The target is a PilZ domain-containing protein from an unclassified Candidatus Omnitrophota bacterium.

Target sequence: MEERRKFVRLDTRLQMQCTVLPTGTTKATVSKDIGGGGICLFSDKPLTAGTRVQVAMKLPDKEQPVNFVGEVVGCDQYEVIGKAERQHSIEAGVRFVEISPQDRDAVMQYVILQMKSPGP

Starting nanobody, numbered sequentially from its first residue: QVQLQESGGGLVQAGGSLRLSCAASGRTSSLVAMGWFRQAPGKEREFVAAVYWLSKYTYYADSVKGRFTISRDNAKNTVFLQMNSLKPEDTAVYYCAGQTWNYELYPPENYDYWGKGTQVTVSS

This is the structural model for those sequences.
């Protein structure tokens, strides 16, 4: 992690669709963590830093998804030791490049509320 | 809820031009992409062009590349389709469509909202 983070991060698994630009390739995935400045998501392929993505992300308390354009800031690959096979987990850090003030507020509201009132 | 209303259809001679408009109203902040599809009699509804709302990247069917241009006006929540060098094969009902989830742009089943359509007729 080479960038100083300005926001608290929440470990959470939010469903999302990630579209790599400009090709338009879209894949369903989930978040690893989220915060006011960006997200970390799981990817099926390594993503090069600087890559632009368009993301739609579902928040549990919001009827419409949050939408943003992001930029990949880094991508880490981890080996996940399983039973008989080695598996890989790829995590991409994505900073917000364009997100509406309303959607950014929705993300921060969710983060704040979950940290104050974590579920059982 | 998003409502979509097309305008600008009509009759035009081959080689001519038309500009279609699609006005979006309602919860337009939920839109991820907007696009145009067309359906000729006896054929399946087919993709024509689309634009992602935030990133502004545009995509076209091969049959219309170089002749049609999709654009948007964020201030008016309006998407346009400039159709040049029209051919009789372009005759169809043109539908505006909106996507609120980030799916692939080509399949019509990935669009949540549809206009009622506007007829474009290209005479030879």
């Amino acid at each position: 992690m080479e960038e100083r983070r300005k926001f608290v991060r929440l470990d959470t698994r939010l469903q999302m669709q990630c579209t790599v630009l400009p090709t338009g390739t879209t894949k369903a995935t989930v978040s690893k963590d989220i915060g006011g400045g960006g997200i970390c998501l799981f990817s099926d392929k390594p993503l090069t830093a600087g890559t632009r993505v368009q993301v739609a992300m579902k928040l549990p308390d919001k009827e419409q998804p949050v939408n943003f354009v992001g930029e990949v800031v880094g991508c880490d690959q981890y080996e996940v030791i399983g039973k008989a096979e080695r598996q890989h987990s790829i995590e991409a850090g994505v900073r917000f490049v364009e997100i509406s003030p309303q959607d950014r507020d929705a993300v921060m509201q969710y983060v704040i509320l979950q940290m104050k009132s974590p579920g059982p | 809820q998003v409502q979509l209303q097309e305008s600008g259809g009509g009759l035009v001679q081959a080689g001519g031009s038309l500009r279609l408009s699609c006005a979006a109203s309602g919860r337009t902040s939920s839109l991820v992409a907007m696009g145009w599809f067309r359906q000729a009699p006896g054929k399946e509804r087919e993709f024509v062009a689309a634009v992602y709302w935030l990133s502004k990247y545009t995509y076209y069917a091969d049959s219309v590349k170089g002749r049609f241009t999709i654009s948007r006006d964020n201030a008016k929540n309006t998407v346009f389709l400039q159709m040049n060098s029209l051919k009789p094969e372009d005759t169809a009902v043109y539908y505006c469509a909106g996507q609120t989830w980030n799916y692939e742009l080509y399949p019509p089943e990935n669009y949540d909202y549809w206009g009622k359509g506007t007829q474009v007729t290209v005479s030879s």

Everything said here about structure or binding comes from computer prediction, and none of it has been measured in a laboratory.

The first mutant carried the swap Y59W, in the nanobody's second CDR loop. It ranked lower than the starting design, so Tyr59 stayed. In the starting model, the Tyr59 side chain hydrogen-bonded to the backbone of the target's Pro22 and packed against Thr23 and Gly24. With Trp59, the model gave no placement that could be trusted, so the new contacts are unknown. Tryptophan keeps the aromatic character but is bulkier and has no hydroxyl group, which may be why it suited this spot less well.

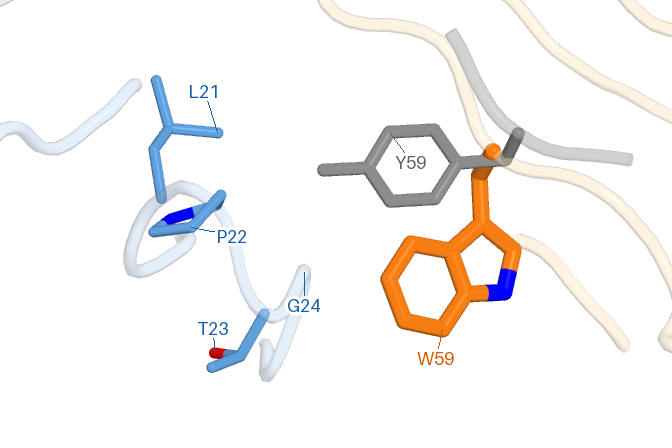
Y59W in close-up, with the old side chain in gray, the new one in orange, and the target's Leu21, Pro22, Thr23 and Gly24 in blue. In every panel, a dashed line is a polar contact in that particular model; the discussion ignores those that don't recur across predictions.

The next mutant tested L54Y, also in the second CDR loop. Its predicted binding was weaker, and Leu54 was kept. Leu54 had been nestled against the target's Asn67, Phe68, Val69 and Glu98, a patch that includes two hydrophobic side chains. Tyr54 could not be positioned reliably. Tyrosine is larger than leucine and brings a polar hydroxyl, so a likely reason is that it fitted this partly greasy patch less comfortably.

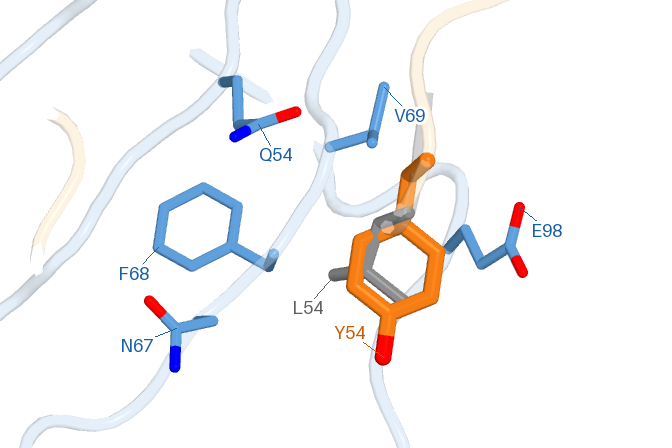
L54Y, with the variant laid onto the earlier design's pose, beside the target's Gln54, Asn67, Phe68, Val69 and Glu98.

Y103F came next, in the third CDR loop. This mutant ranked level with the best design so far, which was therefore left unchanged. Tyr103 had made only fleeting contact with the target's Gln17 and Thr26, while Phe103 packed against Gln17. Nearby, Tyr59 gained packing on Pro22, but Trp101 lost its contact with Met16, and Asn102 lost both its packing on Gln17 and its side chain's hydrogen bond to that residue's backbone. The gains and losses may roughly have cancelled out. Removing the hydroxyl, at least, carried no visible penalty.

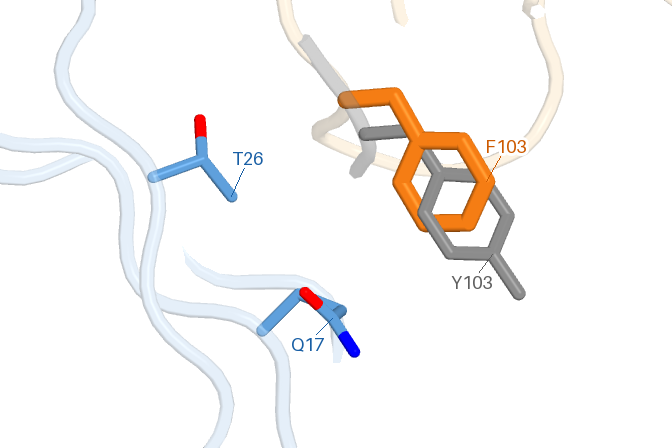
Y103F in close-up, with the target's Gln17 and Thr26.

The swap Y52R returned to the second CDR loop. It was predicted to diminish binding and was not carried forward. Tyr52 had packed on the target's Thr19, Leu21 and Gln54, a mix of hydrophobic and uncharged polar surface. For Arg52 there was no dependable pose to compare. Arginine is long and positively charged, and none of those three neighbors offers a negative charge to pair with it, which may explain the drop.

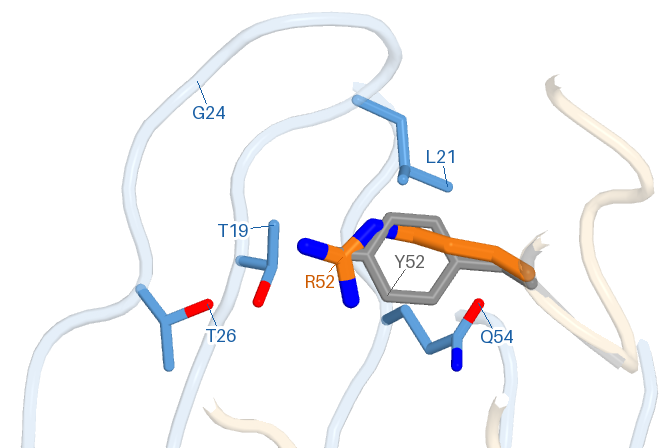
Y52R in close-up, near the target's Thr19, Leu21, Gly24, Thr26 and Gln54.

The same position was then tried with Y52V. This mutant also ranked lower, leaving Tyr52 in place. Valine is uncharged and hydrophobic, so charge cannot be the whole story here. It is, however, much smaller than tyrosine and has no aromatic ring, so it probably covers less of Thr19, Leu21 and Gln54. The model did not place Val52 with confidence, so this remains an inference from size and shape.

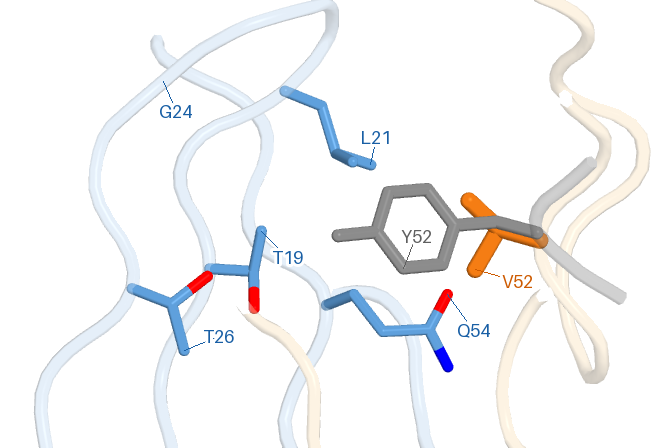
Y52V in close-up, with the target's Thr19, Leu21, Gly24, Thr26 and Gln54.

K56G changed another residue of the second CDR loop. Predicted binding was essentially unchanged, and the best design so far kept its lysine. Neither Lys56 nor Gly56 held any lasting contact with the target. That fits the outcome: a side chain that does not engage the target can be removed at little predicted cost, even a long, positively charged one.

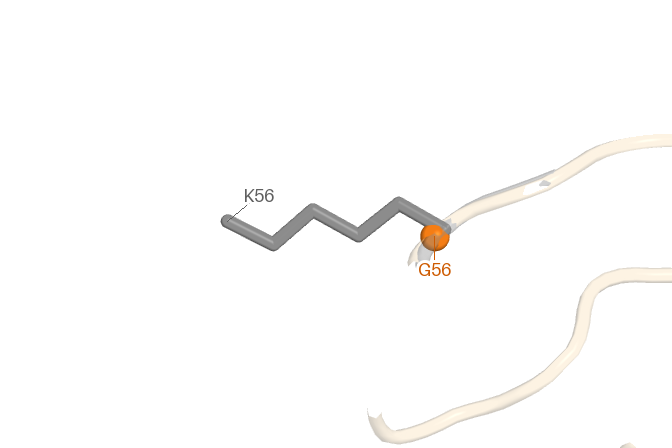
K56G in close-up, where no target residue lies close enough to be drawn.

One residue earlier in the chain, the swap was S55A. It ranked about the same as the best design so far and was not adopted. Ser55 had hydrogen-bonded to the target's Gln54 through its side chain. Alanine has no polar side-chain group to do this, but the backbone of Ala55 made a hydrogen bond to Gln54 instead, which may have softened the loss. Other contacts shifted too. Tyr59 packed on Pro22 but left Gly24, Leu54 lost Val69, the backbone of Asn102 bonded to Gln17, and the side chain of Glu104 bonded to the backbone of Thr26.

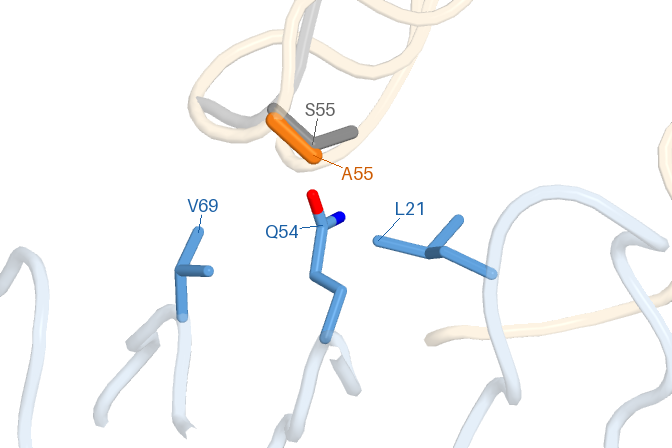
S55A in close-up, with the target's Leu21, Gln54 and Val69.

N102D altered the third CDR loop. The mutant ranked lower, and Asn102 was retained. That asparagine had been a busy residue: its side chain hydrogen-bonded to Thr19 and to the backbones of Gln17 and Gln54, and it packed on Gln17 and Ala56. Asp102 is almost the same size, but it replaces a neutral amide with a negative charge. Its pose was too uncertain to read, though the change in charge is the likeliest reason for the weaker prediction.

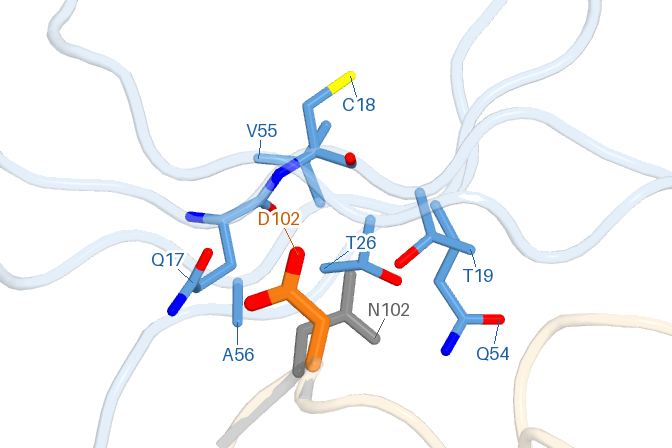
N102D, with the variant laid onto the earlier design's pose, near the target's Gln17, Cys18, Thr19, Thr26, Gln54, Val55 and Ala56.

Position 54 was revisited with L54H. Predicted binding was weaker than for the best design so far, so leucine remained. Histidine has a ring, like the tyrosine tried here earlier, but it is more polar than leucine. Next to Phe68 and Val69, that polarity may be a poor exchange for a purely hydrophobic side chain. No clear contacts could be assigned to His54.

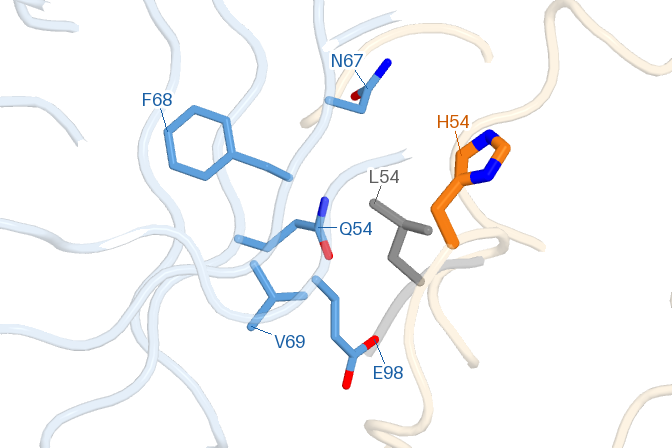
L54H in close-up, with the target's Gln54, Asn67, Phe68, Val69 and Glu98.

L54S followed at the same position. It too was predicted to diminish binding, and Leu54 stayed. Serine is both smaller and more polar than leucine, so it probably gives up much of the packing on Asn67, Phe68, Val69 and Glu98. The model again left the new residue without a firm placement. Tyrosine, histidine and serine differ widely in size, but all are more polar than leucine.

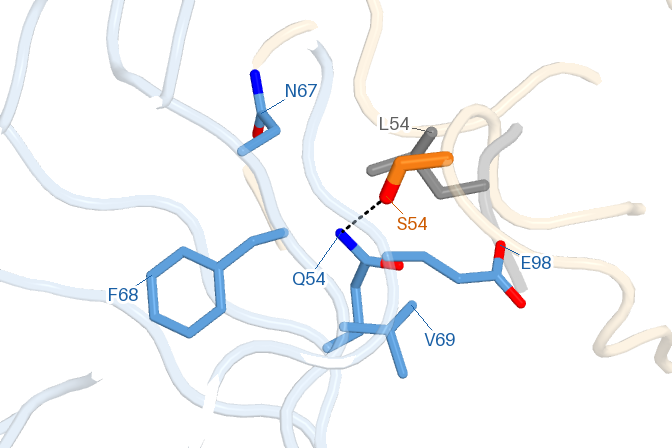
L54S in close-up, beside the target's Gln54, Asn67, Phe68, Val69 and Glu98.

Y59G took the other tyrosine position to the opposite extreme of size. The mutant ranked lower, and Tyr59 was kept once more. Glycine has no side chain to pack on Thr23 and Gly24 or to hydrogen-bond to the backbone of Pro22. The pose around Gly59 was not reliable, but losing the whole side chain is a plausible cause. Neither a bulkier aromatic nor a bare backbone matched tyrosine here.

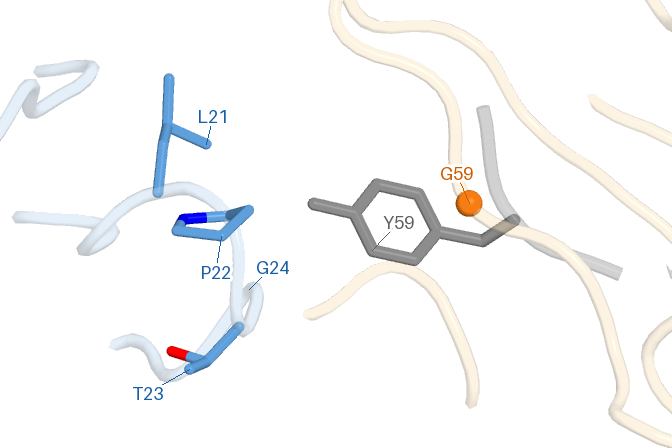
Y59G in close-up, with the target's Leu21, Pro22, Thr23 and Gly24.

Y103H went back to the third CDR loop. It ranked far higher than the starting design and became the best design so far, so His103 was carried into the mutants that follow. Where Tyr103 had made only passing contact, His103 hydrogen-bonded to the target's Gln17. Tyr59 also packed on Pro22, and Glu104 packed on Thr25 while its backbone bonded to Thr26. Asn102 lost its packing on Gln17 and its side chain's bond to that residue's backbone. A polar side chain that can pair with Gln17 may account for part of the gain; phenylalanine, which can only pack there, had brought no clear change.

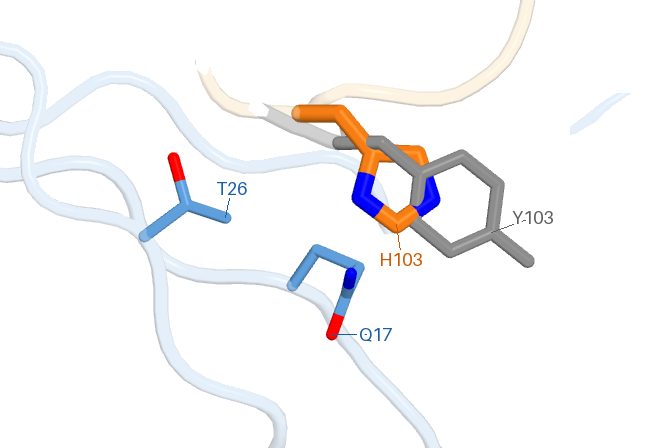
Y103H in close-up, with the target's Gln17 and Thr26.

With His103 in place, the next swap was N102Q. Predicted binding was again far stronger, and Gln102 joined His103 in the best design so far. Asn102 had been bonding to Thr19 and to both the side chain and backbone of Gln54, and packing on Ala56. Gln102 kept all of these, added packing on Gln54, and formed a backbone hydrogen bond to Gln17. The one listed loss was the bond from Glu104's backbone to Thr26. Glutamine has the same neutral amide as asparagine on a longer side chain, so extra reach may have helped, whereas the charge of aspartate had not.

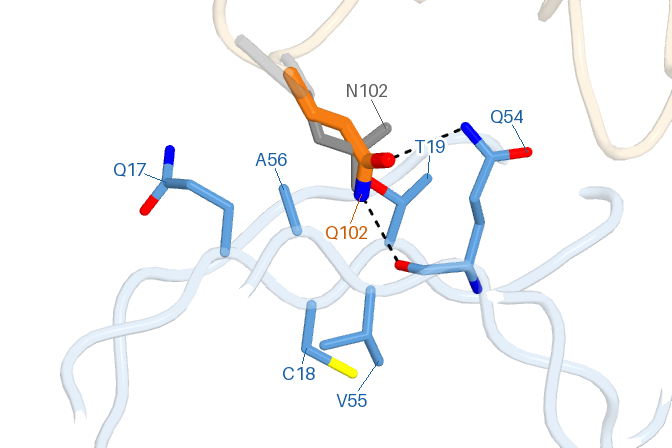
N102Q in close-up, with the target's Gln17, Cys18, Thr19, Gln54, Val55 and Ala56.

V32G moved to the first CDR loop. This mutant ranked far lower, and Val32 stayed. Val32 had only grazed the target's Asn67 and Gln54, while the backbone of Gly32 hydrogen-bonded to Gln54. Ser30 also gained packing on Gln64 and Pro65 and a backbone bond to Asn67. Against that, Tyr52 lost its packing on Gln54, and Glu104 lost its packing on Thr25 and Thr26. These contacts do not readily explain so large a drop. Glycine's flexibility may have disturbed the loop, but that is only a possibility.

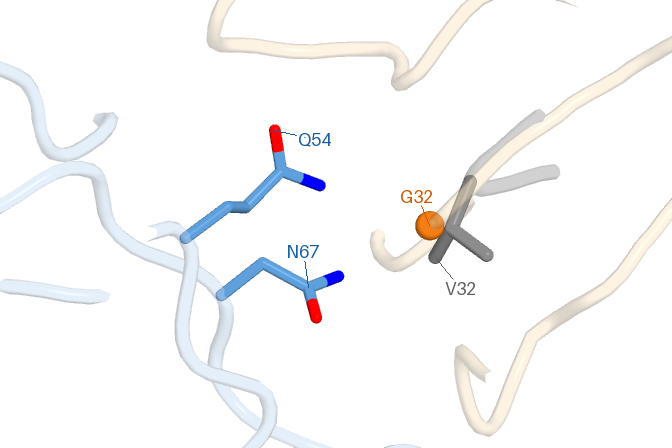
V32G in close-up, with the target's Gln54 and Asn67.

S55N tried a larger polar side chain at position 55. It ranked lower than the best design so far, so serine was retained. Asn55 kept a side-chain hydrogen bond to Gln54 and packed on Leu21, but the bond from residue 55's backbone to Gln54 disappeared. Trp101 gained Met16, and Leu54 lost Glu98. The added bulk may have disturbed an arrangement that the smaller serine allowed.

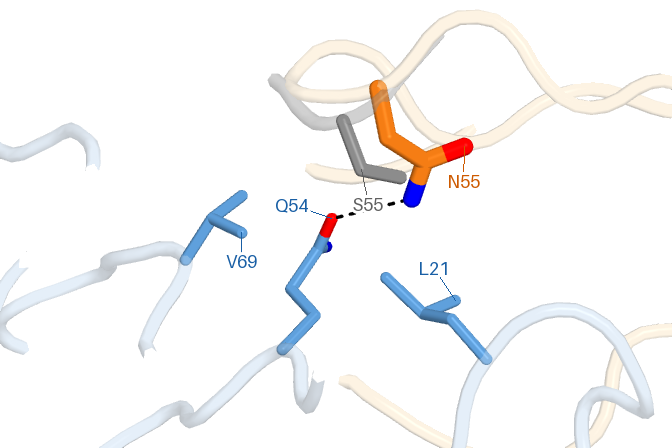
S55N in close-up, with the target's Leu21, Gln54 and Val69.

The overall best was the mutant carrying both Y103H and N102Q, predicted to bind far more strongly than the starting nanobody.

Final nanobody: QVQLQESGGGLVQAGGSLRLSCAASGRTSSLVAMGWFRQAPGKEREFVAAVYWLSKYTYYADSVKGRFTISRDNAKNTVFLQMNSLKPEDTAVYYCAGQTWQHELYPPENYDYWGKGTQVTVSS

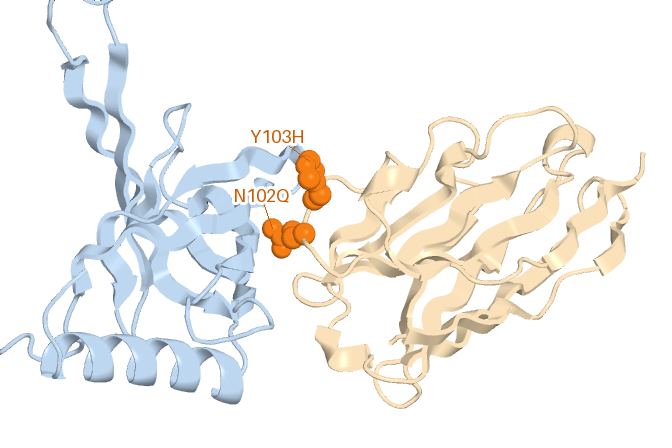
The whole final complex, with the target in pale blue, the nanobody in pale orange, and the side chains that differ from the start as orange spheres.

Taken together, the predictions favor a nanobody that meets this target through its second and third CDR loops. Position 54 calls for a hydrophobic side chain such as leucine against Phe68 and Val69; more polar replacements fared worse. Positions 52 and 59 favor tyrosine: arginine and valine fell short at the first, tryptophan and glycine at the second. Position 55 suits something small, since serine and alanine ranked alike while asparagine, tested in a later design, did not keep up.

In the third loop, position 102 favors a neutral amide, with glutamine's longer reach preferred and a negative charge best avoided. Histidine is favored at 103, although its bond to Gln17 is not among the main contacts of the final model, so that bond may not be the full reason. Tyr57, Trp101 and Glu104 also touch the target, on Leu21 and Pro22, around Gln17 and Ala56, and at Thr25 and Thr26 respectively, but they were never varied, so their importance is untested. Lys56 looks free to change, while glycine at position 32 is best avoided, even though that residue barely meets the target.